# A Nanobody on a STAS Domain: Reading an Interface Swap by Swap

## The two chains and the site

The target is a STAS domain-containing protein from Desulfobacteraceae, and the sequence shown may be one domain of it: MEIIQENTKGVEIFSVKGSLDSNTSTEFETRIYAALESGQRKLILNLEDLEYISSAGIRVMLKTTKDLKRMEGTVVLCALQDYVKEVFDIAGFDGYLNIEKSLEEAMVKI

The binder is a nanobody, and this was its starting sequence: EVQLVESGGGLVQAGGSLRLSCVASGIKNSQALQAWYRQPPGNERDWVATILDDIIPYADSVKGRFTVSRDNAKNTLYLQMNSLEPEDTATYYCWDLKRPIWGQGTLVTVSS

Computed backbone of the complex, before any changes:
């Protein structure tokens, strides 16, 4: 798993490559919450290169969404690959998570 | 072999309550992502709620009336349905991501 983190116009963008399993999801969560502790409130999770996600990875995304709503911030997920999108569709997350087709669309919405 | 069995459905008057159960056999302790769906007569299957640990999102139509819980020692997922309305009439299904299969469903009929 590789995570590239950058800030563009006050938006913290996390680009995740590879797999989010039990081990890698812990590192991902740590980096997200470090950004929240530093005051970031607008996050994009660019999942273009994410090929696999476990329940642990999904949990991080659900918790981040909930916590940012409470902090009056926003997280947007984008560019889901087919397998990951199918998991989210079956689990019924369309109405809970902010999901956009591409990074460009996520930047517009946020 | 893994099997999901829903139970607890039946006929109830509007305003009533029912508790549905989903028992998983062949899996001992599930901590995976699980969900409840329902299929109203003549319609497609609709998402009701999902449970992942302590995170339990609900569909807006059931929020505040339905509660999901889980007893991992019994491999059982529950759906407590309160303040039932005729629009809640459906066959209710459970689903588990770790073994992505559907159960047979349990019919809930809410009369006015």
């Amino acid at each position: 798993m590789e995570i590239i983190q950058e800030n563009t116009k006050g938006v913290e963008i996390f680009s995740v490559k590879g797999s989010l399993d039990s081990n890698t999801s812990t590192e991902f969560e740590t980096r997200i919450y470090a950004a929240l502790e530093s005051g970031q409130r607008k996050l994009i999770l660019n999942l273009e290169d994410l090929e696999y996600i476990s329940s642990a990875g999904i949990r991080v995304m659900l918790k981040t969404t909930k916590d940012l709503k409470r902090m009056e911030g926003t997280v947007v997920l984008c560019a889901l690959q087919d397998y990951v999108k199918e998991v989210f569709d079956i689990a019924g997350f369309d109405g809970y998570l902010n999901i956009e087709k591409s990074l460009e669309e996520a930047m517009v919405k946020i | 072999e893994v099997q999901l069995v829903e139970s607890g459905g039946g006929l109830v008057q509007a305003g009533g309550s029912l508790r549905l159960s989903c028992v998983a056999s062949g899996i001992k302790n599930s901590q995976a992502l699980q969900a409840w769906y329902r299929q109203p007569p003549g319609n497609e299957r609709d998402w009701v709620a999902t449970i992942l640990d302590d995170i339990i999102p609900y569909a807006d139509s059931v929020k505040g009336r339905f509660t999901v819980s889980r007893d991992n020692a019994k491999n059982t997922l529950y759906l407590q349905m309160n303040s039932l309305e005729p629009e809640d009439t459906a066959t209710y299904y459970c689903w588990d991501l770790k073994r992505p299969i559907w159960g047979q469903g349990t019919l809930v009929t809410v009369s006015s």

Both chains are numbered sequentially from their first residue, so the nanobody numbers follow no antibody scheme. Nothing here was tested at the bench: the structures and every effect on binding are a model's predictions.

In the modelled starting complex, the nanobody covered a largely greasy patch of the target. One side of the patch was formed by S55, I58, R59 and L62, the other by V87, I90, A91, G92, F93 and Y96. Most of these residues lie in helices; G92 lies in a loop.

The binder met this patch with all three CDRs and part of its framework. In CDR1, L33 packed on F93. In CDR2, the T50 side chain hydrogen-bonded to the backbone of A91 and also packed on F93, while L52 covered S55, I58, R59 and L62. D53 formed a salt bridge with R59, I55 rested on L62 and K63, and P57 on Y96. In CDR3, W95 lay against I90 and A91, and L97 against V87. Two framework side chains hydrogen-bonded to target backbone, Y37 at I90 and W47 at A91; W47 also packed on G92.

The starting design was the first baseline. Each trial altered the current baseline, which was replaced only when a variant was predicted to bind better.

## L33 in CDR1, facing F93

Trial 1 combined L33E with T50I. Together the swaps were predicted to be strongly detrimental to binding relative to the baseline, which stayed in place. The baseline L33 packed on F93, and T50 both touched F93 and hydrogen-bonded to the A91 backbone. The model gave no trustworthy pose for the variant. A likely factor is that glutamate put a charge where a greasy side chain had met an aromatic ring, but the pair cannot be separated here.

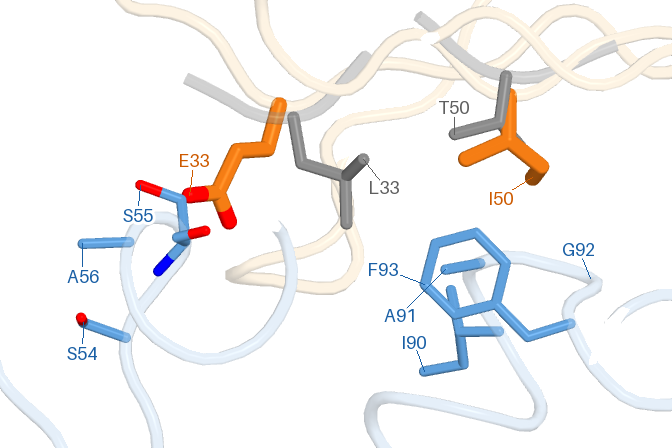
Close-up of L33E and T50I laid onto the earlier design's pose, with old side chains gray, new ones orange, and target residues including A91 and F93 blue. Here and below, any dashes link polar atoms that lie close in one sampled model; the text follows the consensus of the predictions, so the two can differ.

Trial 2 brought in L33W, T50I and L97V. After these three swaps, the predicted affinity for the target was far lower, and the baseline was kept. L33 and T50 had the roles just described, and L97 had packed on V87 from CDR3. No reliable contacts could be read for the variant. Tryptophan is much bulkier than leucine and may not have fitted beside F93, though any of the three swaps could have contributed.

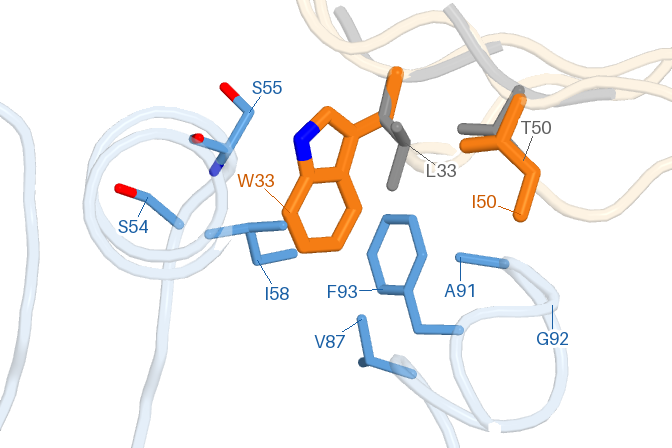
Close-up of L33W and T50I laid onto the earlier design's pose, near I58, A91 and F93 of the target.

Trial 3 tested L33F alone. The predicted affinity call was down, by a plain margin, and the baseline did not change. Phenylalanine is still greasy, so losing hydrophobic character cannot be the explanation. More probably its larger, flat ring suited the space beside F93 less well than leucine had, although the model offered no dependable pose to confirm it.

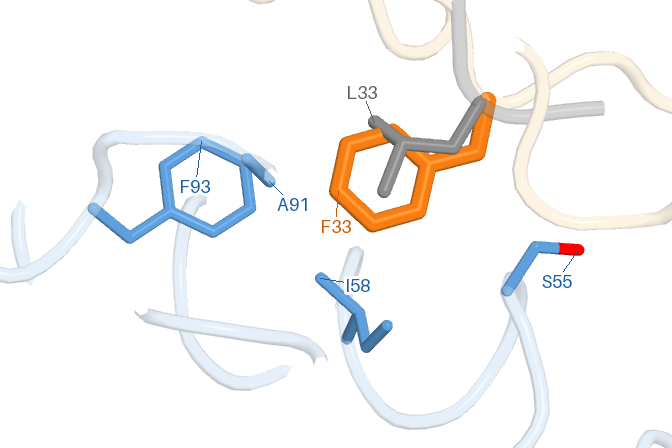
Close-up of L33F, with S55, I58, A91 and F93 of the target.

Trial 4 joined L33Q, L52Y and L97V. Should all three be adopted, the model expected the target to be held far more weakly, so the baseline remained. All three leucines had made greasy contacts: L33 with F93, L52 with S55, I58, R59 and L62, and L97 with V87. The variant's pose was too uncertain to interpret. Polar glutamine is a plausible poor match for F93, but the trial does not isolate it.

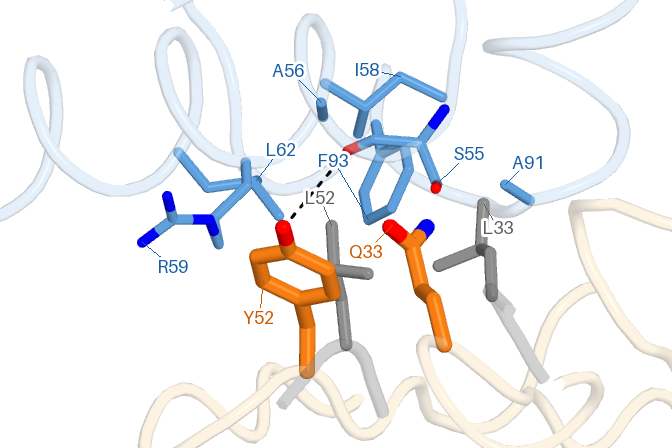
Close-up of L33Q and L52Y, with target residues including I58, R59, L62 and F93.

## CDR2 and the tip of CDR3

Trial 5 changed three CDR2 positions, with T50F, I55L and P57W. With these swaps, binding was predicted to come out weaker than for the baseline, which was retained. T50 had bonded to the A91 backbone, I55 had covered L62 and K63, and P57 had touched Y96. No firm pose replaced those contacts. Phenylalanine lacks the hydroxyl that threonine carries, which may have mattered, but the shares of the three swaps remain unknown.

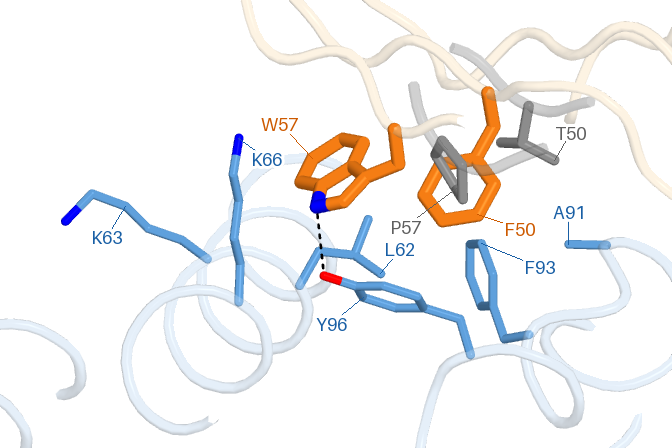
Close-up of T50F and P57W, with target residues including A91, F93 and Y96.

Trial 6 made one swap in CDR3, L97P. When it was introduced into the baseline, binding was predicted to be weakened, and the swap was not carried forward. L97 had packed on V87; the model could not place the variant with confidence. Proline is smaller and more rigid than leucine, so it probably covered V87 less well.

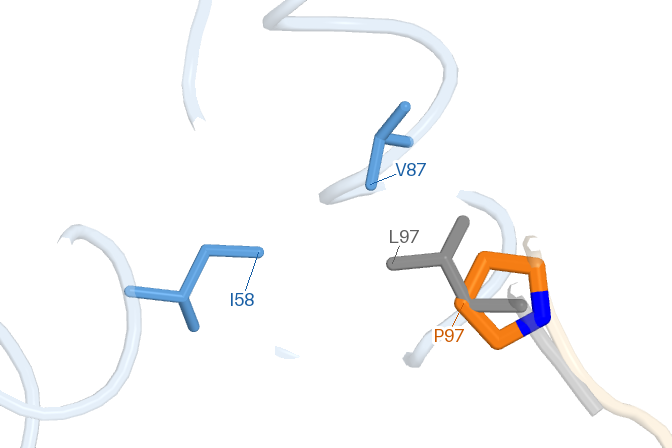
Close-up of L97P, with I58 and V87 of the target.

Trial 7 paired T50V with D53L. The pair was predicted to be strongly detrimental relative to the baseline, which stood. Here T50 had hydrogen-bonded to the A91 backbone and D53 had formed its salt bridge with R59. Valine has no hydroxyl and leucine no charge, so both polar links were probably lost, though the variant yielded no clear pose and neither swap can be blamed alone.

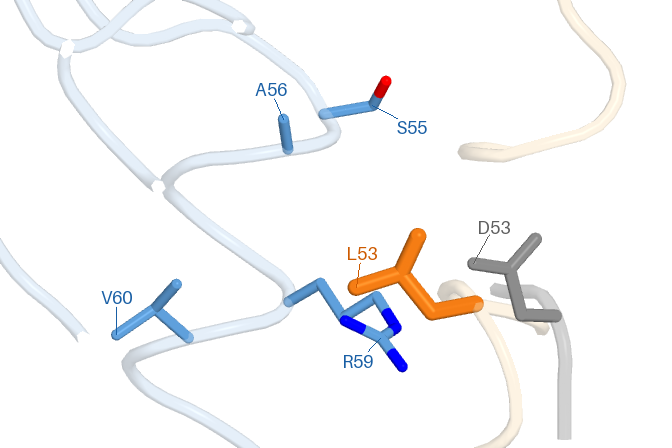
Close-up of D53L laid onto the earlier design's pose, with S55, A56, R59 and V60 of the target.

Trial 8 tested T50I by itself. After this swap, the predicted affinity was far lower, and the baseline was kept. The test isolates position 50: isoleucine is greasy and could still in principle lie against F93, but it cannot make the hydrogen bond that threonine's side chain made to the A91 backbone. That loss is the likeliest reason, even without a reliable variant pose.

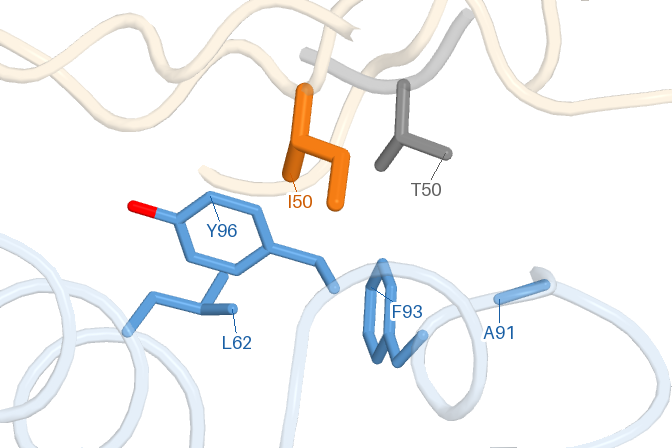
Close-up of T50I, with L62, A91, F93 and Y96 of the target.

Trial 9 tested I55F. The predicted affinity call was up, by a plain margin, and F55 entered the baseline. I55 had packed on L62 and K63; F55 packed on L62, F93 and Y96. Elsewhere, the backbone of Q31 gained a hydrogen bond to R59, and L33 and T50 both reached A91. In exchange, W47 lost its hydrogen bond to the A91 backbone and P57 its contact with Y96. The gain probably reflects an aromatic side chain suiting a surface that includes two aromatic residues.

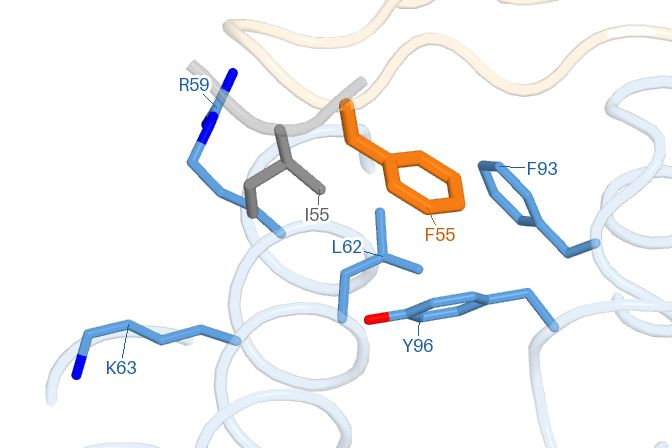
Close-up of I55F, with R59, L62, K63, F93 and Y96 of the target.

Trial 10 combined T50P and D53G. Should the pair be adopted, the target was expected to be held far more weakly, so the baseline with F55 remained. T50 still bonded to the A91 backbone in that baseline, and D53 still paired with R59. Proline has no hydroxyl and glycine no charged side chain, so neither could supply the old link, but the variant had no dependable pose and the two effects are entangled.

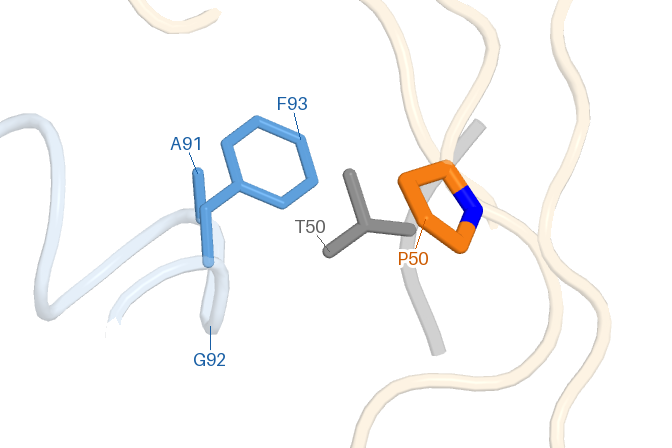
Close-up of T50P, with A91, G92 and F93 of the target.

## CDR1 beside S55 and R59

Trial 11 tested A32V. With this swap, binding was predicted to come out about equal to the baseline, and A32 was retained. Alanine had made no lasting contact with the target, and valine only grazed S55. The backbone of L33 gained a hydrogen bond to S55, but this brought no clear predicted benefit. The slightly larger side chain apparently found little to hold.

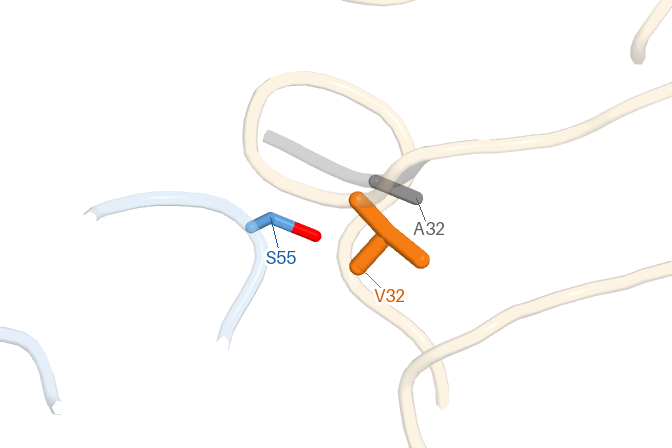
Close-up of A32V, with S55 of the target.

Trial 12 tested Q31G. When it was introduced into the baseline, binding was predicted to be left essentially unchanged, and Q31 stayed. Before and after the swap, the backbone of residue 31 hydrogen-bonded to S55 and R59. Glycine has no side chain to speak of, so the glutamine side chain was probably contributing little.

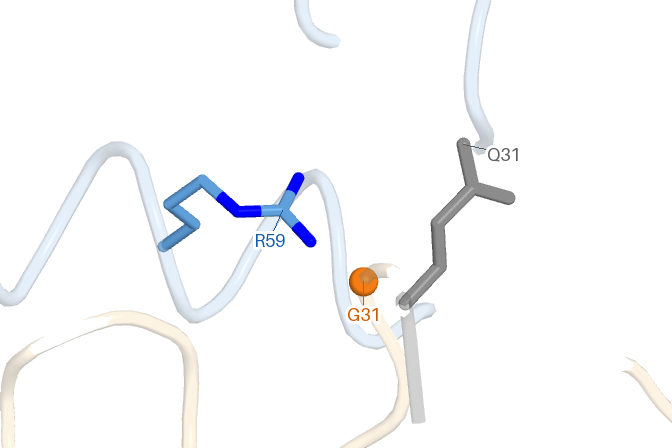
Close-up of Q31G, with R59 of the target.

## CDR3 near I90, and L33 once more

Trial 13 tested P100N in CDR3. The swap was predicted to be beneficial relative to the baseline, by a plain margin, and N100 was carried forward. P100 had made no steady contact with the target; N100 lightly touched Y83, E86 and I90, while nearby W95 also came to pack on A91. Polar asparagine may suit this mixed edge of the site, but such light contacts explain the gain only in part.

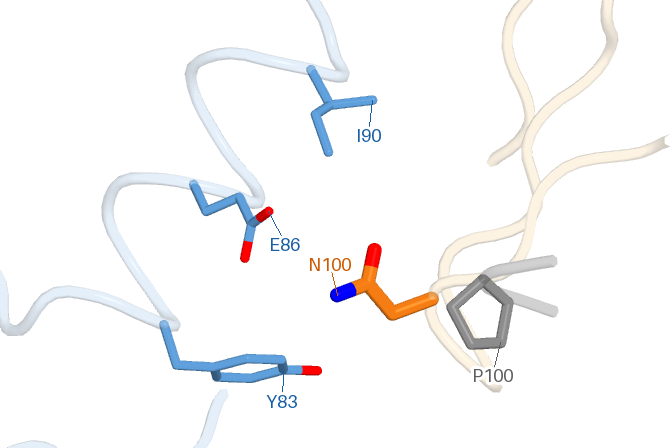
Close-up of P100N, with Y83, E86 and I90 of the target.

Trial 14 tested L33V. After this swap, the predicted affinity was far lower, and the baseline kept its leucine. By this stage L33 packed on I58, A91 and F93. Valine is also greasy but smaller, so it probably filled the space less fully; the model gave no firm pose with which to check.

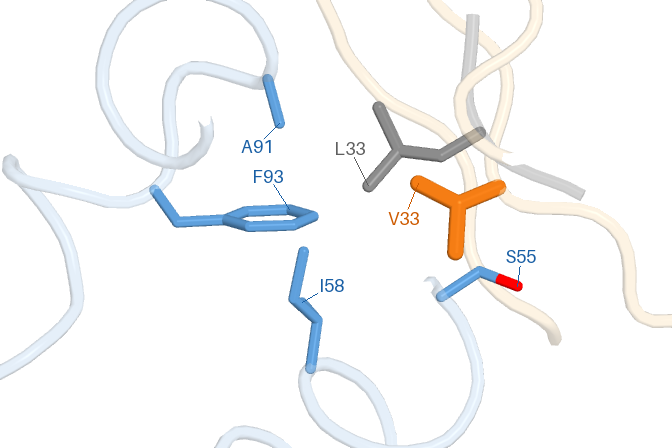
Close-up of L33V, with S55, I58, A91 and F93 of the target.

## CDR2 across F93 and Y96

Trial 15 paired T50D with F55H. The predicted affinity call was down, by a plain margin, and the baseline was unchanged. This time the contacts could be read, but in a different pose. D50 hydrogen-bonded to S55, including its backbone, instead of to the A91 backbone, and H55 packed on Y52 and Y83 instead of L62, F93 and Y96. Histidine is more polar than phenylalanine and may have suited the original greasy surface less, but the trial does not show which swap moved the binder.

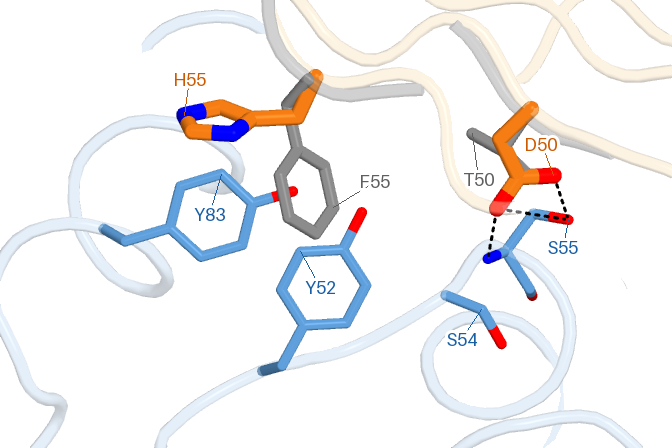
Close-up of T50D and F55H, with the old binder laid onto the new pose, near Y52, S54, S55 and Y83 of the target.

Trial 16 joined two neighbors, I56T and P57L. Should both be adopted, the target was expected to be held far more tightly, and both entered the baseline. Position 56 made no steady contact before or after. P57 had made none in the baseline either, whereas L57 packed on F93 and Y96. The L33 backbone gained a hydrogen bond to S55, while L33 lost its packing on I58 and A91, and T50 its packing on F93. Leucine's greasy reach over two aromatic residues is the likeliest source of the gain, though I56T cannot be ruled out as a contributor.

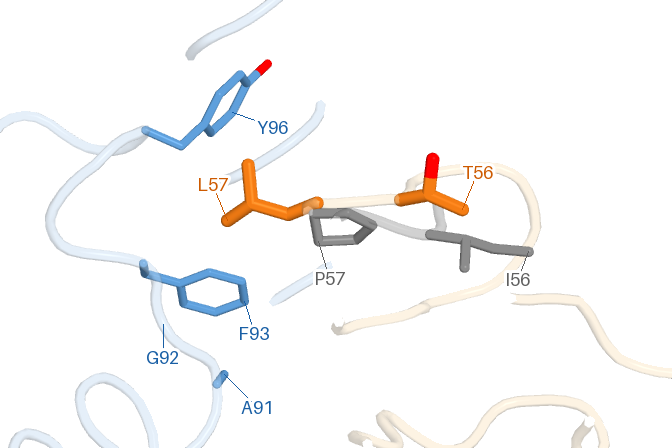
Close-up of I56T and P57L, with A91, G92, F93 and Y96 of the target.

Trial 17 combined L33S, T50P and L97I. With these swaps, binding was predicted to come out far weaker than for the baseline, which was kept. L33 had packed on F93, T50 had bonded to the A91 backbone, and L97 had covered V87. No credible pose emerged for the variant. Serine is small and polar, and proline lacks threonine's hydroxyl, so either could have hurt; the trial cannot apportion the loss.

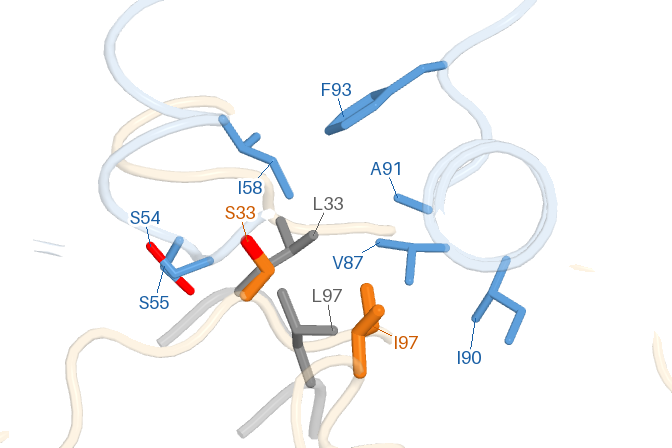
Close-up of L33S and L97I laid onto the earlier design's pose, with target residues including S55, V87 and F93.

Trial 18 paired L33G with L52W. When the two were introduced into the baseline, binding was predicted to be greatly weakened, and neither was kept. L33 had packed on F93, and L52 on I58 and R59. Glycine offers almost nothing to cover F93, a probable part of the loss, but the effect of the bulky tryptophan is unresolved because the model settled on no clear pose.

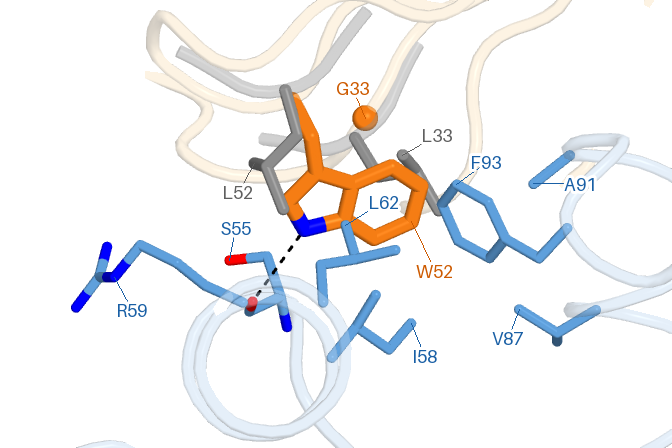
Close-up of L33G and L52W, with target residues including I58, R59, L62 and F93.

## Residues at the margins of CDR1 and CDR3

Trial 19 made three swaps, N29L and A32V in CDR1 and R99A in CDR3. Together they were predicted to be beneficial relative to the baseline, by a plain margin, and all three were carried forward. Positions 29 and 99 touched nothing steadily before or after, and residue 32 only brushed S55 in both designs. The one recorded gain was a hydrogen bond from the W47 side chain to the A91 backbone. The contacts do not show how the swaps produced it, or which of them mattered.

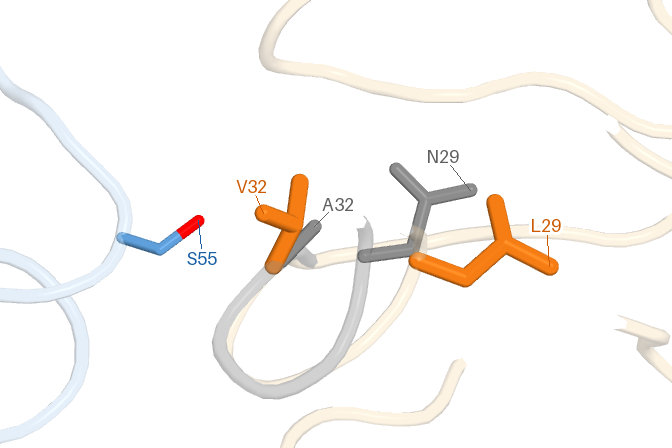
Close-up of N29L and A32V, with S55 of the target.

## The complete design

The product of trial 19 was the best design overall, predicted to bind far better than the starting nanobody. It carried N29L, A32V, I55F, I56T, P57L, R99A and P100N, and its modelled interface was confident. The final sequence was: EVQLVESGGGLVQAGGSLRLSCVASGIKLSQVLQAWYRQPPGNERDWVATILDDFTLYADSVKGRFTVSRDNAKNTLYLQMNSLEPEDTATYYCWDLKANIWGQGTLVTVSS

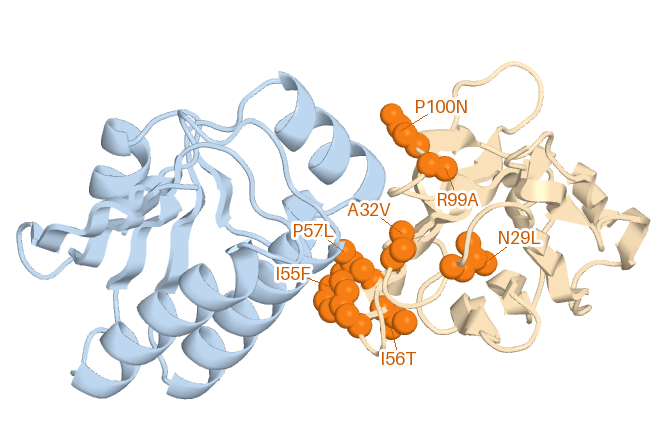
The whole final complex, with the target pale blue, the binder pale orange, and the side chains that differ from the start shown as orange spheres.

## What this target wants from a binder

The predictions favor a greasy CDR2 surface over the target's L62, F93 and Y96. Phenylalanine at position 55 helped on its own. Leucine at 57 probably helped too, though it arrived with I56T.

Position 33 calls for leucine. Phenylalanine and valine were each predicted to be worse alone, and glutamate, glutamine, tryptophan, serine and glycine all appeared in losing combinations. The site seems to want a greasy side chain of leucine's size against F93.

Position 50 calls for threonine, whose side chain can hydrogen-bond to the A91 backbone. Isoleucine alone was predicted to be far worse; valine, phenylalanine, proline and aspartate also lost, but always with other swaps.

Keeping D53 opposite R59, and L52 over I58 and R59, is the cautious choice, since their replacements were tested only in combinations. L97 over V87 has firmer support: proline lost alone, while valine and isoleucine lost in company. Y37, W47 and W95 also contribute contacts, but were never varied.

At the margins there is more freedom. Residue 31 bonds through its backbone and tolerated glycine, and A32V alone was neutral. Asparagine at 100 was favored, for reasons the contacts only partly show. The things to avoid are polar or misfitting side chains against F93, and the loss of threonine's hydroxyl beside A91.